# Nanobody design against a Fido domain-containing protein

Target, a Fido domain-containing protein: MPEGLTLAEVLELHDRQIARYGGSSGLREPGLLESALAQPTQELFGQARYPSVPAQAAAYLYFISRAHAFVDANKRTALNCALVWLALHGLRLTLTPDEVFDLTLQVAQGHFSLGEVIERFEGAT

Starting nanobody, numbered sequentially along the chain: DVQLVESGGGLVQPGGSLRLSCAASGDIYIILAMGWYRQAPGKQRELVATIGVLGRTKYADSVKGRFTISRDNAKNTVYLQMNSLRPEDTAVYYCNANVITSSGNIQSYWGQGTLVTVSS

A model of the two together, with the target as the first chain:
């Protein structure tokens, strides 16, 4: 049974974003990040809360971008977590990374529900 | 387009050390994995070591404990530190990268290879 992305793994992805785009590497709210990372692979009453890999990727994008736990690169990290999760399971979105980043901006601003992000990911894989 | 440039190959005595480098450039959105393969004359190309985007490493059994793969995220560069070299390590070493491009495609790229010769 695949485990989700760990805190250490997500910090590695965050470091890559800071190295590429600049900004401060601080993790301001580690508890918020840990809570966000627990959601995509959560089971409730023995059932996967997000049963498809695209739904799990959407959950990573949604919860990380909205948690805003890092000083900088929150949206870029959320996007990278989602794309990496898909790629590790042999999947890709039919959207370009720039199109997914635009979606991530809207999610961070509260313009999409998690259900809407899931539908977009499932329809684009 | 993506380019991989290897360096660091050469001639070395048994028991010696070499450090290979591979720098990736071009249309790279995410590097999913980078690593090293080798091909000796008359043999099939074989995995030596990889490092994935999440930091996980994998080594061929024949090199465990002697070779170490590492990376510099700022330079999109992967390194292979090769210690305790043996004549059977003689091969052309190829860098490989699996990337997500700006179009969202997952693509695999190879370098041109760098020769390592371990000779008594």
């Amino acid at each position: 049974m695949p485990e989700g992305l760990t805190l250490a793994e997500v910090l590695e992805l965050h470091d890559r974003q800071i190295a590429r785009y600049g900004g401060s590497s601080g993790l301001r709210e580690p508890g918020l990040l840990e809570s966000a990372l627990a959601q995509p692979t959560q089971e409730l009453f023995g059932q996967a809360r997000y049963p498809s890999v695209p739904a799990q990727a959407a959950a990573y994008l949604y919860f990380i971008s909205r948690a805003h736990a890092f000083v900088d690169a929150n949206k870029r990290t959320a996007l990278n977590c989602a794309l990496v999760w898909l790629a590790l399971h042999g999947l890709r979105l039919t959207l370009t990374p720039d199109e997914v980043f635009d979606l991530t901006l809207q999610v961070a601003q509260g313009h999409f529900s998690l259900g809407e992000v899931i539908e977009r990911f499932e329809g684009a894989t | 387009d993506v380019q991989l440039v290897e360096s660091g190959g050469g001639l070395v005595q048994p028991g010696g050390s070499l450090r290979l480098s591979c720098a990736a450039s071009g249309d790279i959105y995410i590097i999913l994995a980078m690593g090293w393969y080798r091909q000796a004359p008359g043999k099939q190309r074989e995995l030596v070591a990889t490092i994935g985007v999440l930091g996980r490493t994998k080594y061929a059994d024949s090199v465990k404990g002697r070779f170490t793969i590492s990376r510099d995220n700022a330079k999109n560069t992967v390194y292979l530190q090769m210690n305790s070299l043996r004549p059977e390590d003689t091969a052309v070493y190829y860098c490989n990268a699996n990337v997500i491009t700006s179009s969202g495609n997952i693509q695999s790229y190879w370098g041109q290879g760098t020769l390592v010769t371990v000779s008594s």

All structures and binding effects here are computed predictions, not experimental measurements.

## CDR1 and CDR3

What does L32E+S102N do, given that binder L32 rests against target A87 and binder S102 grazes target T96 and P97?

Prediction: The candidate ranks far worse than the start and has no reliable pose. A charge may be unwelcome beside nonpolar A87, though either mutation could be responsible.

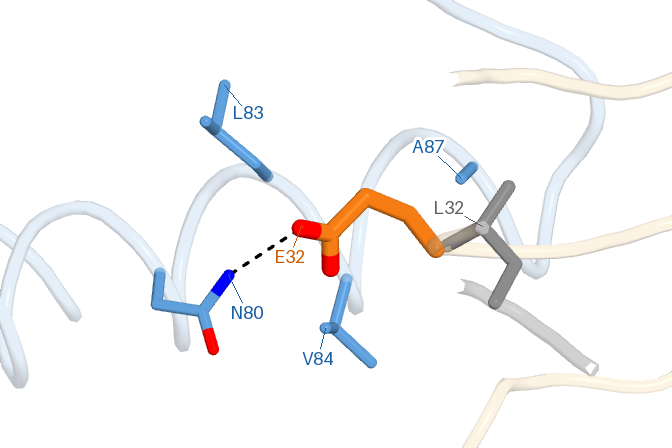
L32E near target N80, L83, V84 and A87, with the old side chain gray, the new one orange and target residues blue. Each close-up shows one of several predicted models, with close polar atoms joined by dashes; the text follows the consensus of the predictions, so the two can differ.

What about L32W+S103Y, which changes the same leucine and a serine lightly touching target R92, T96 and P97?

Prediction: Computed binding goes down sharply, and the binder cannot be placed with confidence. The aromatic rings may need more room than this surface offers.

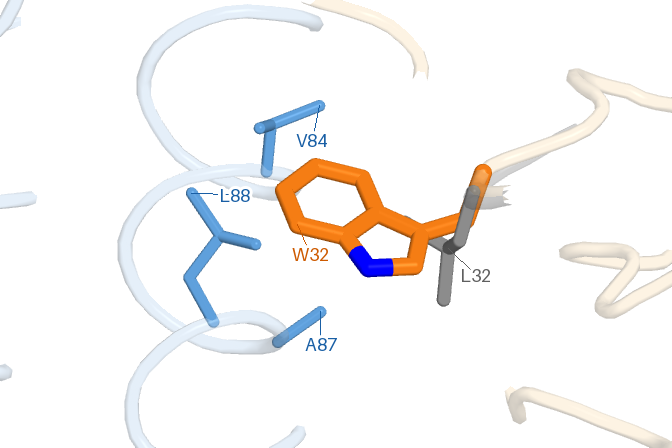
L32W laid onto the earlier design's pose, beside target V84, A87 and L88.

Binder I100 only brushes target L83, A87 and P97, so how does I100L fare?

Prediction: It ranks far worse, with no dependable pose. Such faint contacts do not explain so large an effect.

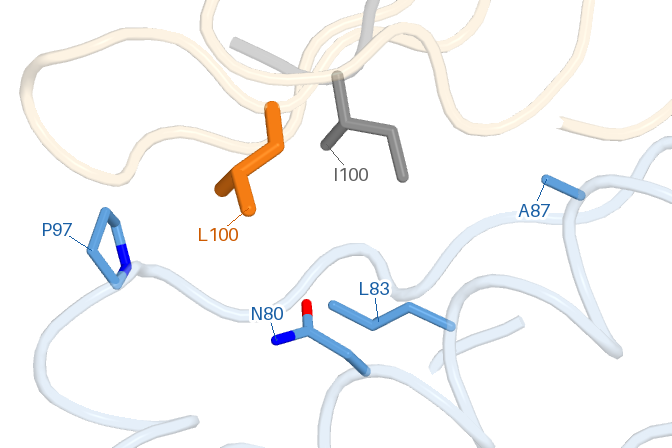
I100L with target N80, L83, A87 and P97.

What follows from Y29W+S103G, where binder Y29 lies against target L79, L83 and P97 and hydrogen-bonds through its backbone to target R20?

Prediction: The modelled interaction gets much weaker, and no convincing pose emerges. Tryptophan may fit the tyrosine's space poorly, or glycine may loosen CDR3.

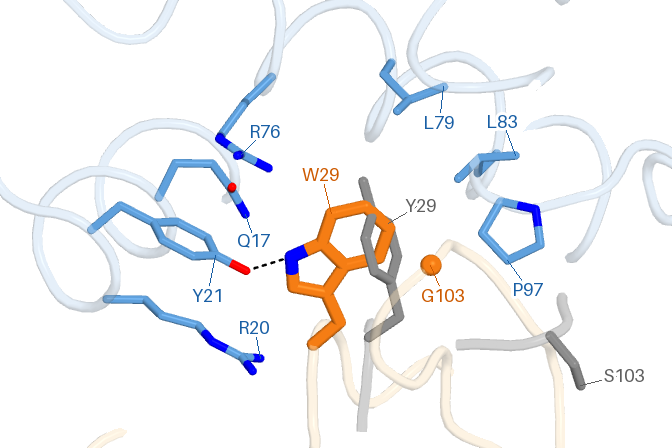
Y29W+S103G with target residues including R20, L79, L83 and P97.

## CDR2 and neighbouring CDR1

Does T57I matter, when binder T57 has no lasting contact with the target?

Prediction: This candidate ranks better and becomes the running best. The isoleucine makes no steady contact either, so the contacts leave the gain unexplained.

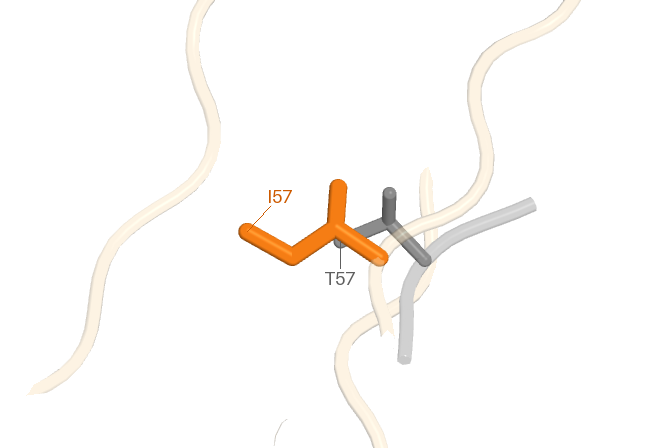
T57I, with no target residue close enough to draw.

What happens with I30L+R56K, when binder I30 nestles against target N80, L83 and V84, and binder R56 forms a salt bridge with target E9?

Prediction: Computed binding goes up, and both mutations join T57I in the running best. Binder L30 packs only against N80, and the salt bridge disappears. Binder Y29 trades its contact with target L79 for packing and a hydrogen bond at N80, while binder L54 loses target L5. The new tyrosine contacts may outweigh the losses, but neither mutation can take sole credit.

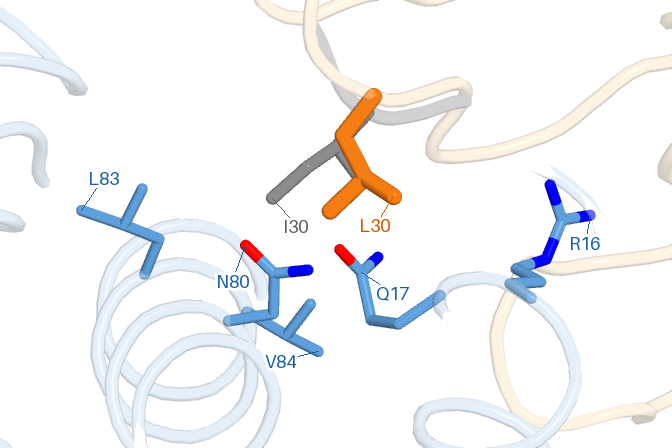
I30L with target R16, Q17, N80, L83 and V84.

Binder L54 now sits against target E9, L13 and V84; what does L54W do there?

Prediction: It ranks far worse than the running best and lacks a trustworthy pose. This helical patch probably has room for leucine but not for a broad, rigid ring.

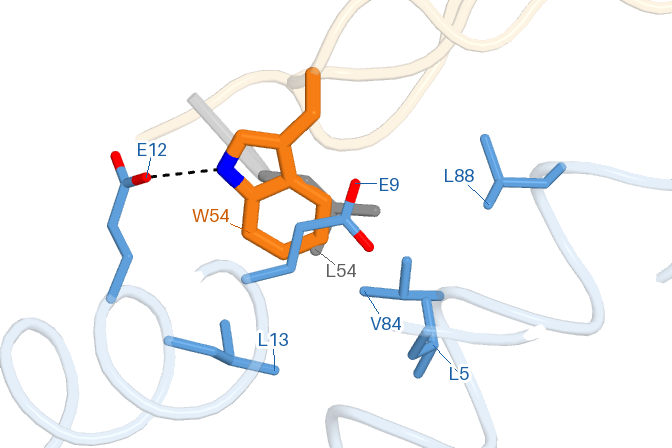
L54W with target L5, E9, E12, L13, V84 and L88.

How does K56Q+I57T compare, given that neither binder residue steadily touches the target?

Prediction: The modelled interaction gets much weaker. Neither replacement makes steady contact. Undoing T57I plausibly contributes, as might removing the lysine's charge, but the contacts offer no explanation.

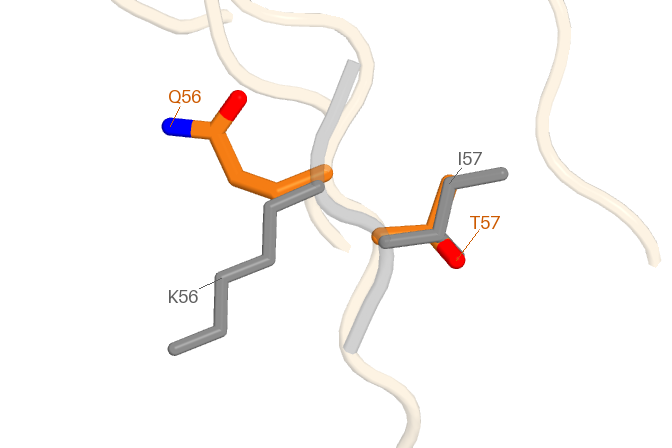
K56Q+I57T, with no target residue near enough to show.

## The CDR3 edge

What comes of I28M+G104I, where binder I28 makes a backbone hydrogen bond to target R20 and binder G104 skims target R92 and P97?

Prediction: Computed binding goes down. Binder M28 keeps the backbone bond. Binder I104 settles against P97, while binder Y29 shifts from P97 to target F101. A side chain at 104 may displace the tyrosine, although that mutation is not tested alone.

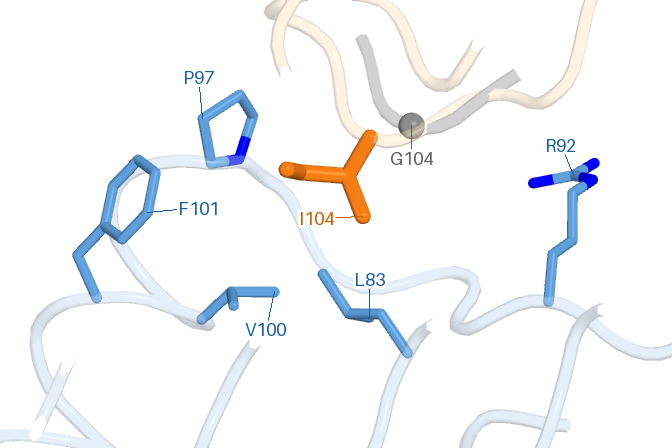
G104I with target L83, R92, P97, V100 and F101.

Binder N105 makes glancing contact with target R92; what is the effect of N105S?

Prediction: The ranking is about the same, and the running best keeps N105. Serine touches R92 just as lightly, suggesting that neither small polar side chain contributes much.

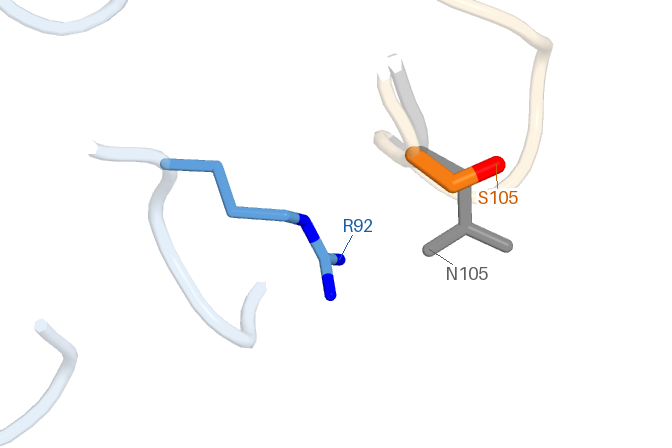
N105S beside target R92.

What about S103R+N105K, changing that asparagine along with a serine that grazes target L95, T96 and P97?

Prediction: The candidate ranks worse. Binder R103 brushes T96 and P97, and binder K105 brushes target R92. Extra positive charge near that arginine may carry a cost, with no firm contact to repay it.

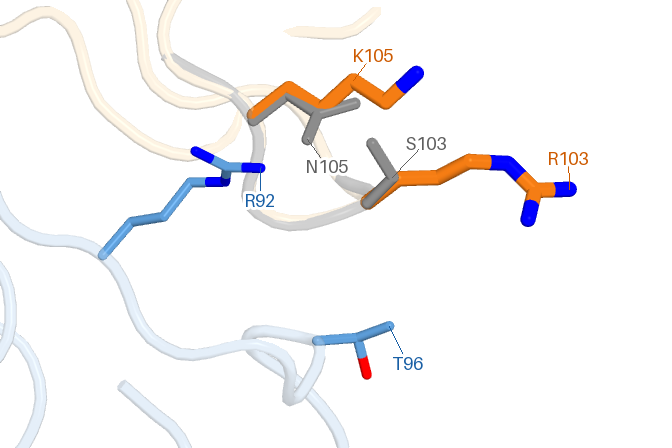
S103R+N105K with target R92 and T96.

## CDR1 against the helices

Binder I31 only just reaches target R16, so what does I31R change?

Prediction: Computed binding goes down steeply. The new arginine lies close to R16, making repulsion between positive charges the likely cause.

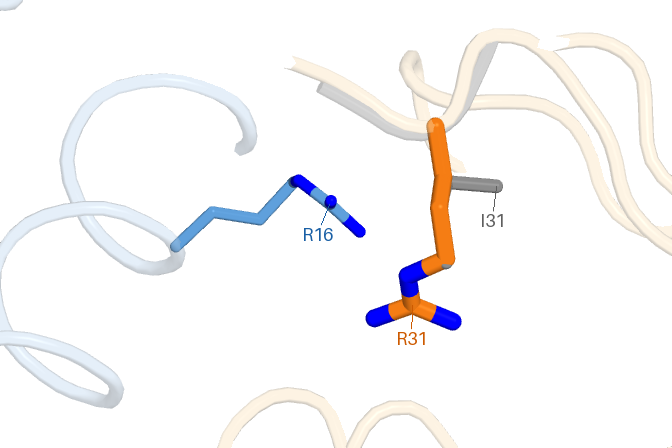
I31R beside target R16.

How does Y29F fare, when binder Y29 packs against target N80, L83 and P97, hydrogen-bonds to N80 and has a backbone bond to target R20?

Prediction: The modelled interaction gets weaker. Phenylalanine rests against target L79, L83 and P97, but the hydrogen bonds are gone. The tyrosine hydroxyl probably anchors the ring at N80 and helps position the loop.

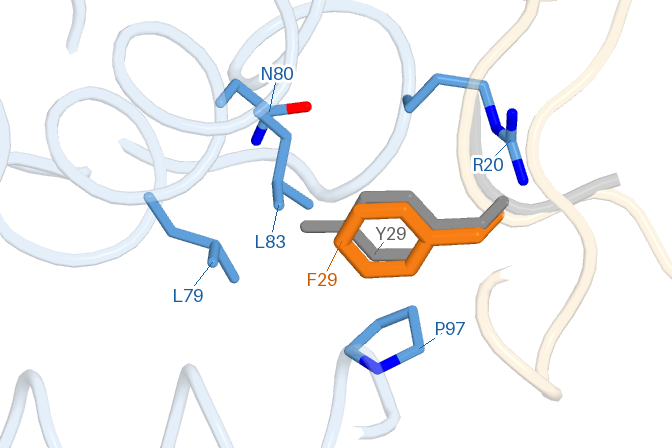
Y29F with target R20, L79, N80, L83 and P97.

Binder L30 leans on target N80; what happens with L30F?

Prediction: It ranks far worse, and its placement is uncertain. Isoleucine and leucine are both accommodated here, so the aromatic ring is probably too bulky.

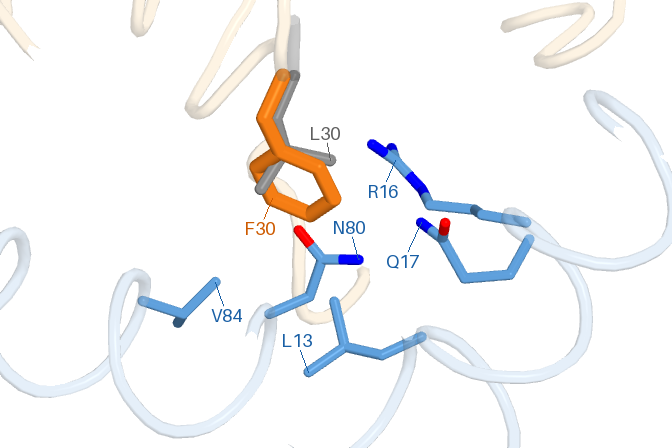
L30F with target L13, R16, Q17, N80 and V84.

## Along CDR3

What does I100L do in the current running best, where binder I100 lightly touches target L83 and P97?

Prediction: Computed binding goes down, even though leucine packs against L83. Since this mutation loses in both backgrounds, isoleucine's branching near the backbone may help shape CDR3.

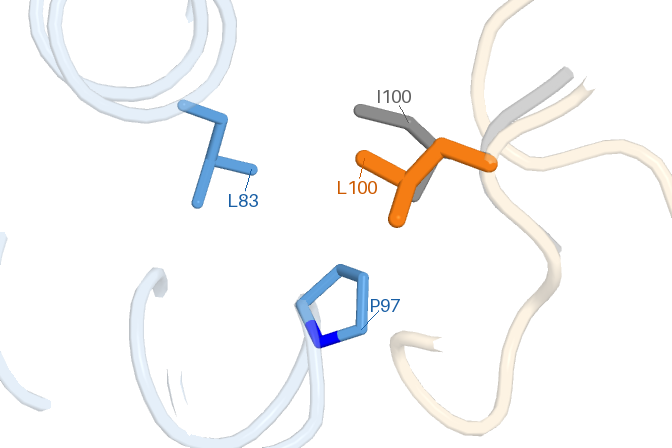
I100L with target L83 and P97.

What results from L30T+G104L, replacing the leucine against target N80 and the glycine skimming target R92 and P97?

Prediction: The modelled interaction gets far weaker, without a reliable pose. Threonine may be too small and polar at 30, and leucine may crowd position 104, as isoleucine seemingly does. Their effects cannot be separated.

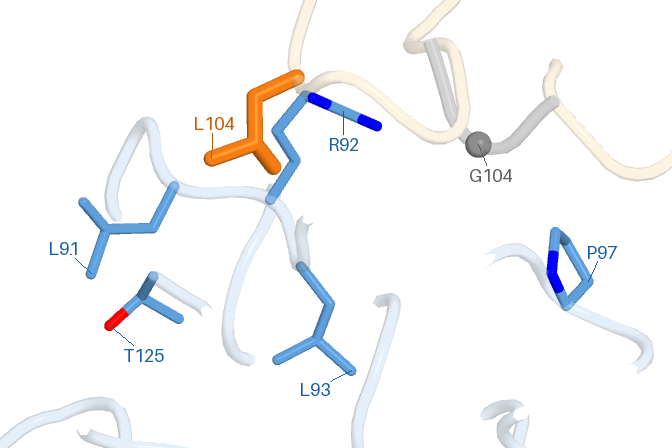
G104L laid onto the earlier design's pose, with target L91, R92, L93, P97 and T125.

How does S102K+Q107R compare, when binder S102 grazes target T96 and P97 and binder Q107 has no steady contact?

Prediction: It ranks better and becomes the running best. Binder K102 touches the same residues faintly, and binder R107 makes no lasting contact. Elsewhere, binder L30 gains packing against target R16, and binder A74 gains a backbone hydrogen bond to target R20 as binder Y29 loses its own. Binder R71 is no longer near the like-charged R16, and binder N73 loses its hydrogen bond to R16. The gain may reflect a small shift in how the nanobody sits, which cannot be assigned to either mutation.

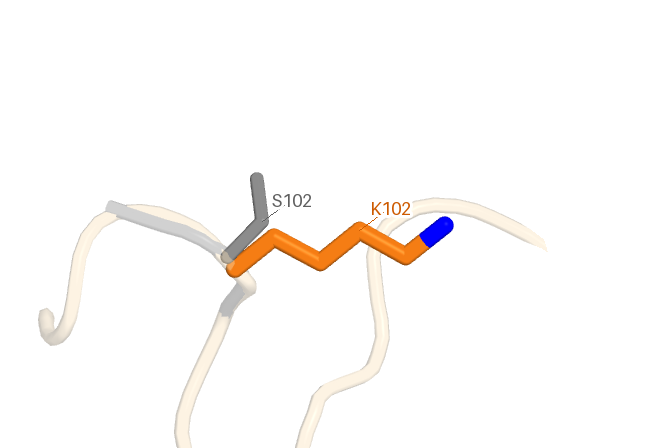
S102K, with no target residue close enough to draw.

## The whole interface

The overall best carries I30L+R56K+T57I+S102K+Q107R. It ranks far better than the start, and its interface is predicted with confidence.

Final sequence: DVQLVESGGGLVQPGGSLRLSCAASGDIYLILAMGWYRQAPGKQRELVATIGVLGKIKYADSVKGRFTISRDNAKNTVYLQMNSLRPEDTAVYYCNANVITKSGNIRSYWGQGTLVTVSS

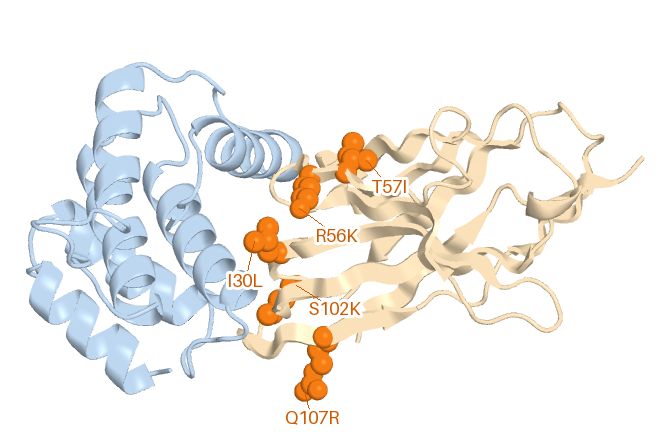
The final complex, with the target pale blue, the binder pale orange and side chains that differ from the start as orange spheres.

The predictions favor a mostly hydrophobic binder surface laid across the target's helices. Binder position 29 prefers tyrosine, which packs against target N80, L83 and P97 and hydrogen-bonds to target R76 and N80. Medium-sized aliphatic side chains supply much of the remaining packing: binder L30 on target R16 and N80, binder V53 and L54 on target L13 and V84, and binder L32 and I106 on target A87.

The framework adds polar contacts, although no candidate tests them directly. Binder R71 forms a salt bridge with target E12, binder N73 and N76 meet target R16, and the backbone of binder A74 bonds to target R20. In CDR3, the predictions favor keeping I100 and probably G104, whose backbone bonds to target R92. They also favor binder I57 and the K102/R107 pair, despite little or no direct contact.

The predictions argue against large aromatics at binder positions 30 and 54, removing the hydroxyl at 29, and placing a positive charge at 31 beside target R16. Less certainly, because the evidence comes from paired mutations, they disfavor negative charge or bulk at 32, large side chains at 104, and added positive charge near target R92.